Edits to a minibinder against a DUF1027 domain-containing protein

Target, a DUF1027 domain-containing protein from Mollicutes, or possibly one domain of it: MIEIGNKKFEIVKDYRDGFDEEVFTKKYTGTLDKYNVIVGDISSNLLRLKGFTTKGNKRSSKHVNAIPDYLNEACNYNCPYFIVKRVSD

Starting minibinder, 91 residues: SERELRVKKYRRIFNRAIEQARREKGDEAAERLKEIQRAYIEAVRNGEDLDKVKDETVKKMEKEVGNPKRFRAQLDVADLSVDVEIEEEQN

Backbone model:
């Protein structure tokens, strides 16, 4: 269980130990509040966060169905990454 | 059931990987992937632990697929999707 303010997250996937709670918390910004899934990748030795949603148009670039295409482009071969899901209280 | 939903989503991803391998690498590559999938199906039918069987299968298939990174991410999204569907059924 990861907490940022009143928001709670569960780790869905942690590939090659990409997840570090302190780094995630420092990188998290309010622009991600509208998404219920967050993908993090470490492609250039720096963590990047990108938000996705499980709702709405399944063909949208912001829907979780776009995560494979995102990781394919953003994350180099074997780059660490993680996927976290926002959970209800 | 959650087990059935998860197996259905994984098998769809495996089937797509096999079809892509046939187009890109030929019949021999596709047949190797089909053998790995047959072992997956047999292990599931024998009641083996689904997470263990999936991990073993994916490790073998990654060596044969044209884009291992995309393949892995697709399975991760399948797991996420199962979690979401189960939660929606409970509400």
């Amino acid at each position: 269980m990861i907490e940022i303010g009143n928001k709670k997250f569960e780790i869905v996937k942690d590939y090659r130990d990409g997840f570090d709670e302190e780094v995630f918390t420092k990188k998290y910004t309010g622009t991600l509040d509208k998404y219920n899934v967050i993908v993090g990748d470490i492609s250039s030795n720096l963590l990047r966060l990108k938000g996705f949603t499980t709702k709405g148009n399944k063909r949208s670039s912001k829907h979780v169905n776009a995560i494979p295409d995102y990781l394919n482009e953003a994350c180099n071969y074997n780059c660490p990454y993680f996927i976290v899901k926002r959970v209800s209280d | 059931s959650e087990r059935e939903l998860r197996v259905k989503k994984y098998r769809r991803i495996f089937n797509r990987a096999i079809e892509q391998a046939r187009r890109e690498k030929g019949d021999e590559a596709a047949e190797r992937l089909k053998e790995i999938q047959r072992a997956y199906i047999e292990a599931v039918r024998n009641g083996e632990d689904l997470d263990k069987v999936k991990d073993e299968t994916v490790k073998k298939m990654e060596k044969e697929v044209g884009n291992p990174k995309r393949f892995r991410a697709q399975l991760d999204v399948a797991d996420l999707s199962v979690d979401v569907e189960i939660e929606e059924e409970q509400n």

The site spanned a target helix bearing V64, I67, P68 and N72, and strands bearing V12, K13, V37, Y81 and K85. The binder met it mainly through helix 4. All structures and outcomes described here were predicted by a model, and none was measured. Each design was made from, and compared with, the best one so far, called the incumbent.

Design 1, K69R with E87W, was predicted to impair binding. Binder R69 kept the hydrogen bonds to the backbone of target N72 and C75 but lost contact with L71. Binder W87 gave up a salt bridge to target K85 and only grazed S88. That exchange may have been the cost, although binder D83 took over the pairing with the lysine.

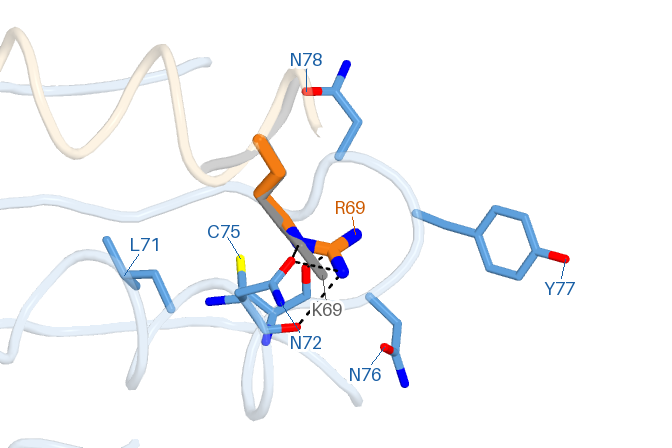
K69R beside target L71, N72 and C75, with the old side chain gray, the new one orange and target residues blue. In every panel, a dashed line is a polar contact in that particular model; some don't hold up in repeat predictions, and the text doesn't count them.

Design 2, D76N with V77E, was far less likely to bind, by the model. Binder D76 had formed a salt bridge with target K13 and a hydrogen bond with Y81, while binder V77 had rested against target V64, I67 and P68. The variant could not be placed reliably, plausibly because it removed a complementary charge and put another into a nonpolar patch.

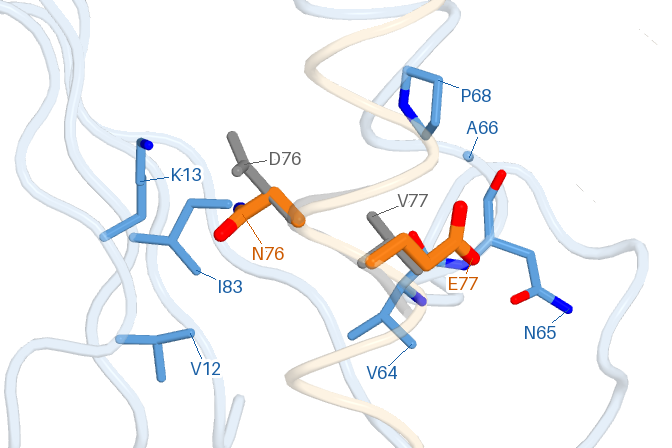
D76N and V77E laid onto the incumbent's pose, near target K13, V64 and P68.

In design 3, A73I with L80N, predicted binding was greatly reduced. Binder I73 reached beyond target P68 to L71 and Y81, but the binder shifted. Its L80 had nestled among target V12, V37, V64 and K85, whereas asparagine retained only V12. A polar amide probably suited this largely hydrophobic pocket poorly.

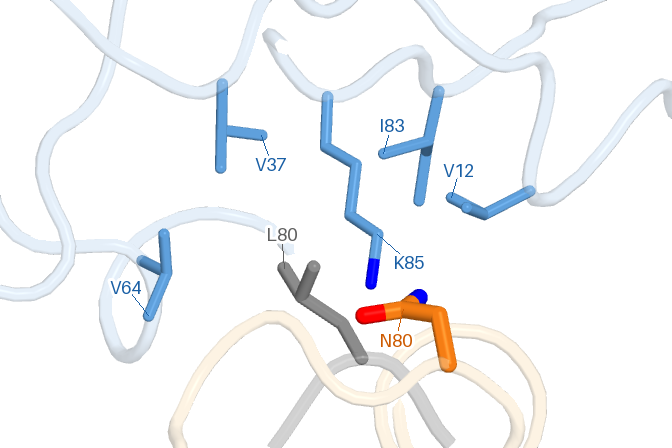
L80N among target V12, V37, V64 and K85.

Design 4, V65I with S81L, was predicted to improve binding, and both edits were carried forward. Binder position 65, in helix 3, made no lasting target contact with either side chain. Binder S81 had made none either, but leucine reached target V64, suggesting a benefit from wider hydrophobic coverage. Binder D51 also gained a salt bridge to target K13. Neither edit was tested alone.

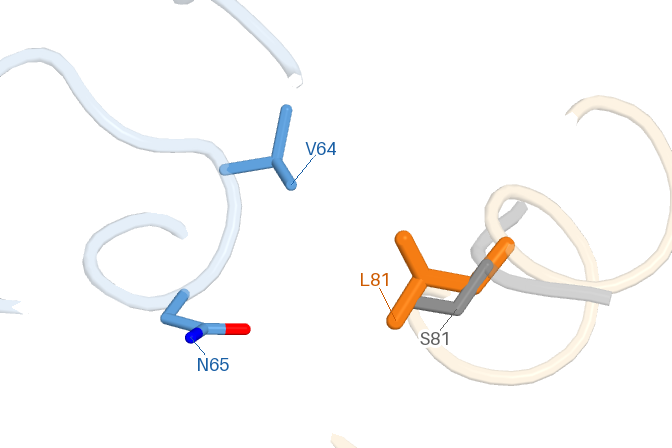
S81L beside target V64 and N65.

Design 5, K69Q with D83P, left predicted binding about the same and was not kept. Binder Q69 held the backbone hydrogen bond to target C75 but not that to N72. Proline dropped the contact with target K85, and binder E87 lost its salt bridge there. New bonds from binder D55 to target K13 and binder R72 to target Y15 may have compensated.

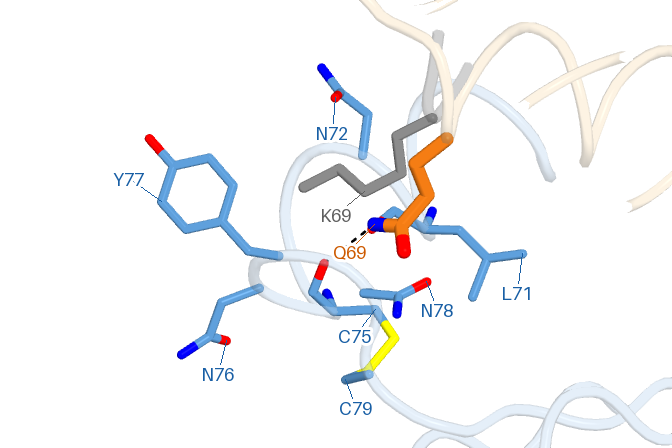
K69Q near target N72 and C75.

The edits of design 6, L80M and E87R, were expected to hurt. Methionine kept target V12 and V37 but traded V64 and K85 for I83. Arginine lost the salt bridge to target K85 and merely brushed S88. Either the altered pocket fit or the charge reversal could have been responsible.

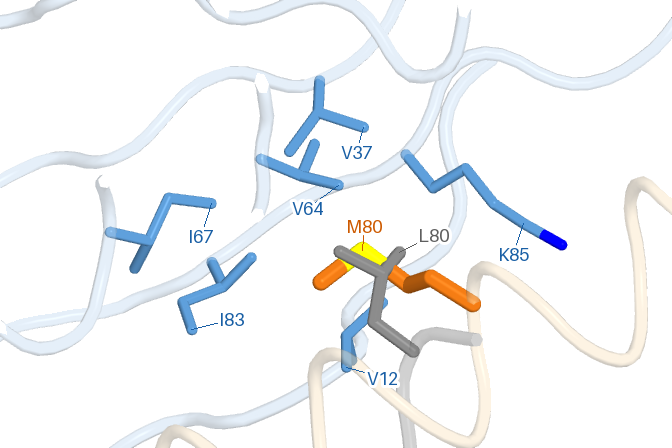
L80M among target V12, V37, V64 and I83.

Design 7 combined K69E and Q74L and was less likely to bind, by the model. The binder adopted another pose, in which its L74 touched target L71 as well as P68. Binder E69 lost the hydrogen bonds to the backbone of target N72 and C75, consistent with a carboxylate being unable to donate to carbonyl oxygens.

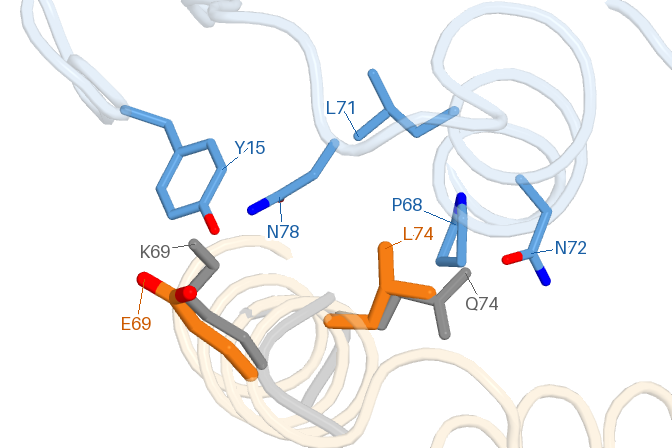
K69E and Q74L near target Y15, P68, L71 and N78, with the old binder laid onto the new pose.

For design 8, N67D with D76G, predicted binding was sharply reduced. Binder loop residue 67 exchanged a hydrogen bond to target N72 for contact with Y77. Glycine lost the salt bridge to target K13 and the hydrogen bond to Y81, and binder D51 also parted from that lysine. These losses, and glycine's tendency to loosen helices, probably contributed.

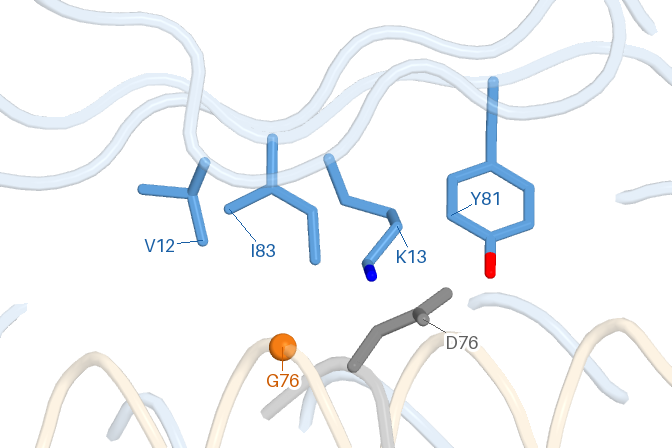
D76G beside target V12, K13 and Y81.

Design 9, K69R with D83L, was more likely to bind, by the model, and became the incumbent. Binder R69 kept only the hydrogen bond to the backbone of target N72. Binder residue 83 moved its contact from target K85 to V12, a natural partner for leucine. Elsewhere, binder R72 bonded to target Y15 and binder A73 reached target L71. Because K69R had also appeared in the unfavorable design 1, the leucine seemed the likelier contributor, though it was not isolated.

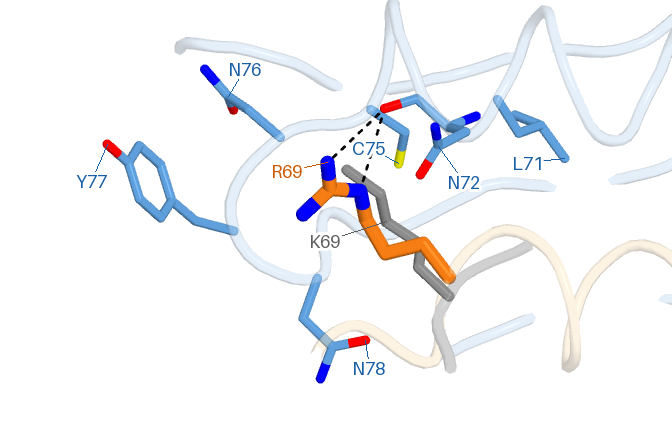
K69R near target L71, N72 and C75.

Design 10, V77A with L81M, was expected to hurt considerably. Binder V77 had touched target I67 and P68, and alanine reached only P68. Methionine lay against target V64, which leucine only skimmed in this incumbent. An underfilled space against the target helix was a plausible cause, although the methionine could not be excluded.

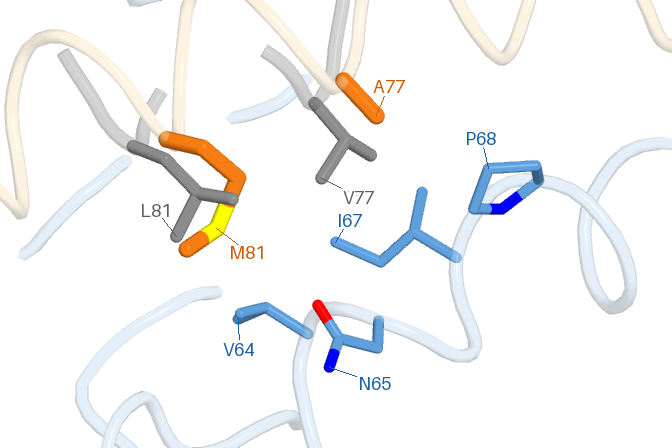
V77A and L81M against target V64, N65, I67 and P68.

R69Q and L80Q, in design 11, were predicted to impair binding severely. The binder sat differently, with its Q69 making no persistent contact and its Q80 only grazing target V12. As with asparagine, a polar side chain appeared unable to replace leucine in the pocket.

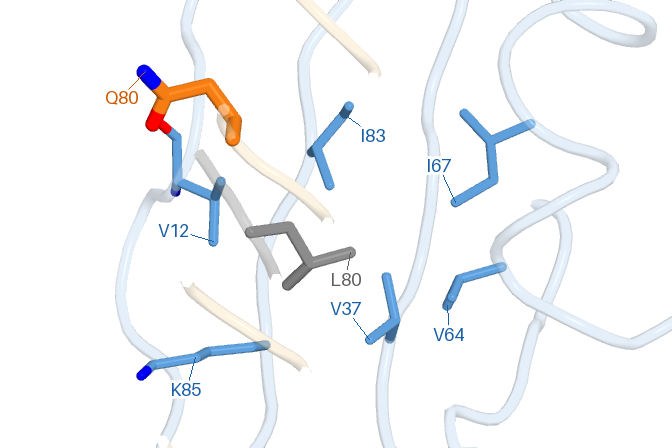
L80Q among target V12, V37, V64 and K85.

With N15S and L33V, design 12 left predicted binding essentially unchanged, and the incumbent stayed. These positions, in binder helices 1 and 2, did not engage the target before or after. Contacts from binder N67 to target N72 and binder A73 to target L71 disappeared without evident cost.

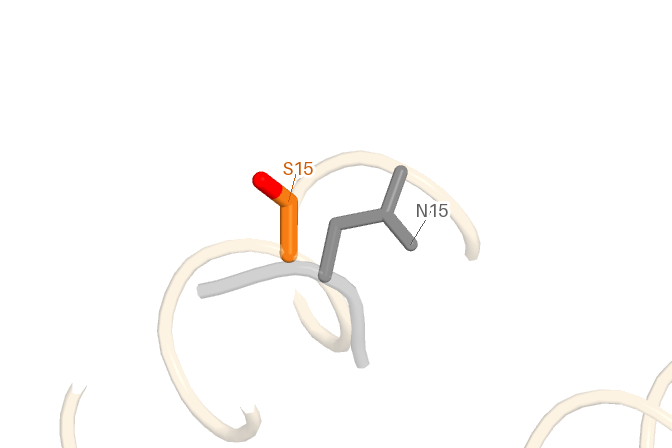
N15S, with no target residue near enough to be drawn.

Design 13, R70Y with V77I, was much less likely to bind, by the model. Tyrosine replaced the salt bridge to target D69 with a hydrogen bond and lost contact with N72. Isoleucine touched target I67 and P68, as valine had. The lost charge pair or crowding by the larger side chains may have mattered, but the contacts did not fully explain so large a drop.

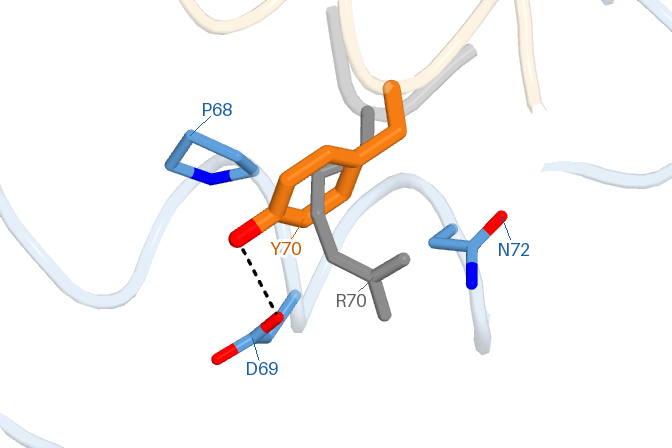
R70Y beside target P68, D69 and N72.

In design 14, D51E with D76A, predicted binding was reduced. Binder E51 kept its charge but no longer paired with target K13. Binder A76 still touched that lysine but could not hydrogen-bond to target Y81. Both edits thus removed polar interactions with the target strands, which likely explained the decline.

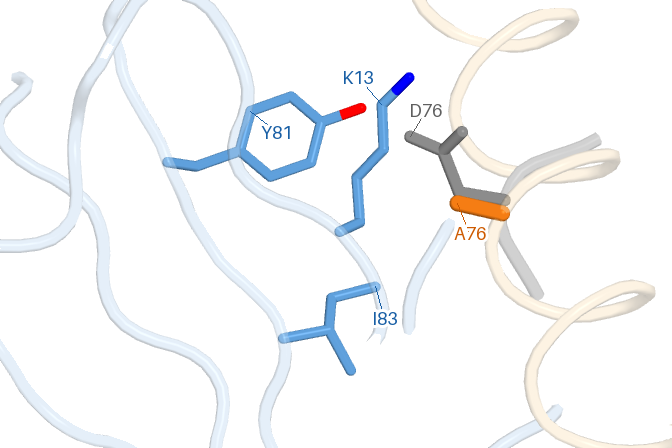
D76A near target K13, Y81 and I83.

Design 15, R72Y with E87D, was expected to make little difference and was not adopted. Tyrosine stayed against target Y15 and hydrogen-bonded to K13 instead, while aspartate preserved the salt bridge to target K85, albeit near the like-charged E10. Each replacement apparently did much of its predecessor's job.

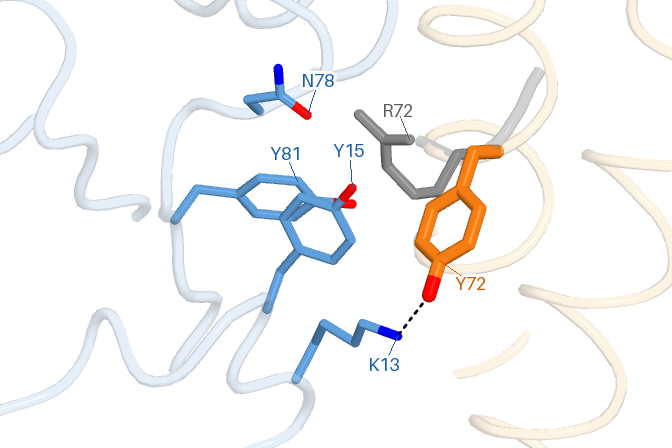
R72Y beside target K13, Y15 and Y81.

Design 16, L80W with E87H, was predicted to impair binding greatly, and no reliable pose emerged. Tryptophan was probably too bulky for the space leucine had filled among target V12, V37, V64 and K85, and histidine removed the negative charge that had paired with target K85.

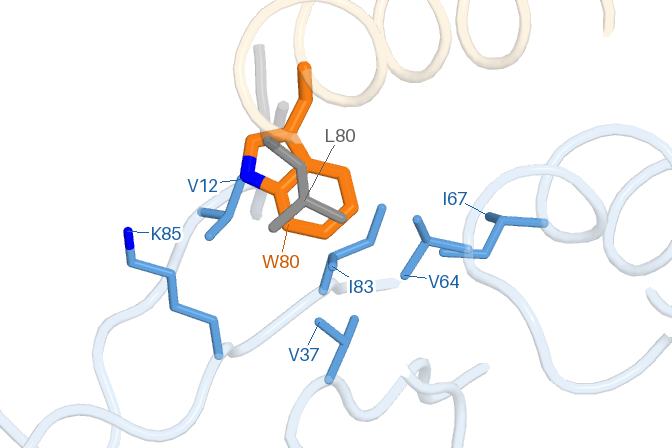
L80W among target V12, V37, V64 and K85.

The best overall was design 9, which carried V65I, K69R, S81L and D83L. By the model, it was far more likely to bind than the starting binder, and its interface was predicted with confidence.

Its sequence: SERELRVKKYRRIFNRAIEQARREKGDEAAERLKEIQRAYIEAVRNGEDLDKVKDETVKKMEKEIGNPRRFRAQLDVADLLVLVEIEEEQN

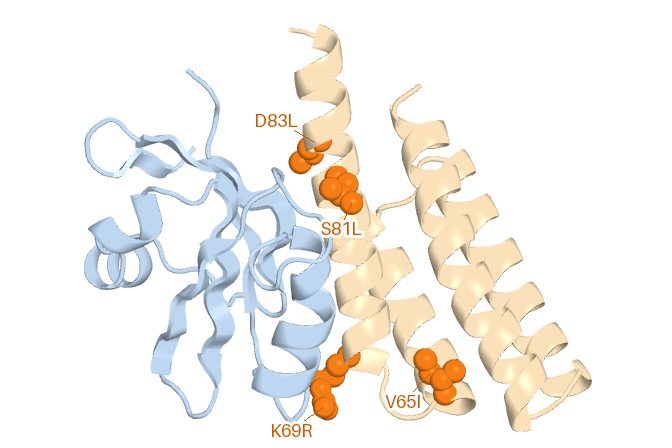
The final complex, with the target pale blue, the binder pale orange and side chains that differ from the start as orange spheres.

Taken together, the predictions favored a hydrophobic face on binder helix 4, although paired edits left individual contributions uncertain. At its center, binder L80 filled the pocket of target V12, V37, V64 and K85, and binder V77 met target I67 and P68. Leucines at binder positions 81 and 83 extended this face toward target V64 and V12. Around it, the favored polar pairings were binder D76 with target K13 and Y81, binder D51 with target K13, and binder R70 with target D69. A hydrogen-bond donor suited binder position 69, arginine or tyrosine suited 72, and an acid suited 87, though its salt bridge was not indispensable. The predictions argued against polar or oversized side chains at binder position 80, charge or a change of size at 77, an acid at 69, and replacing D76 or R70.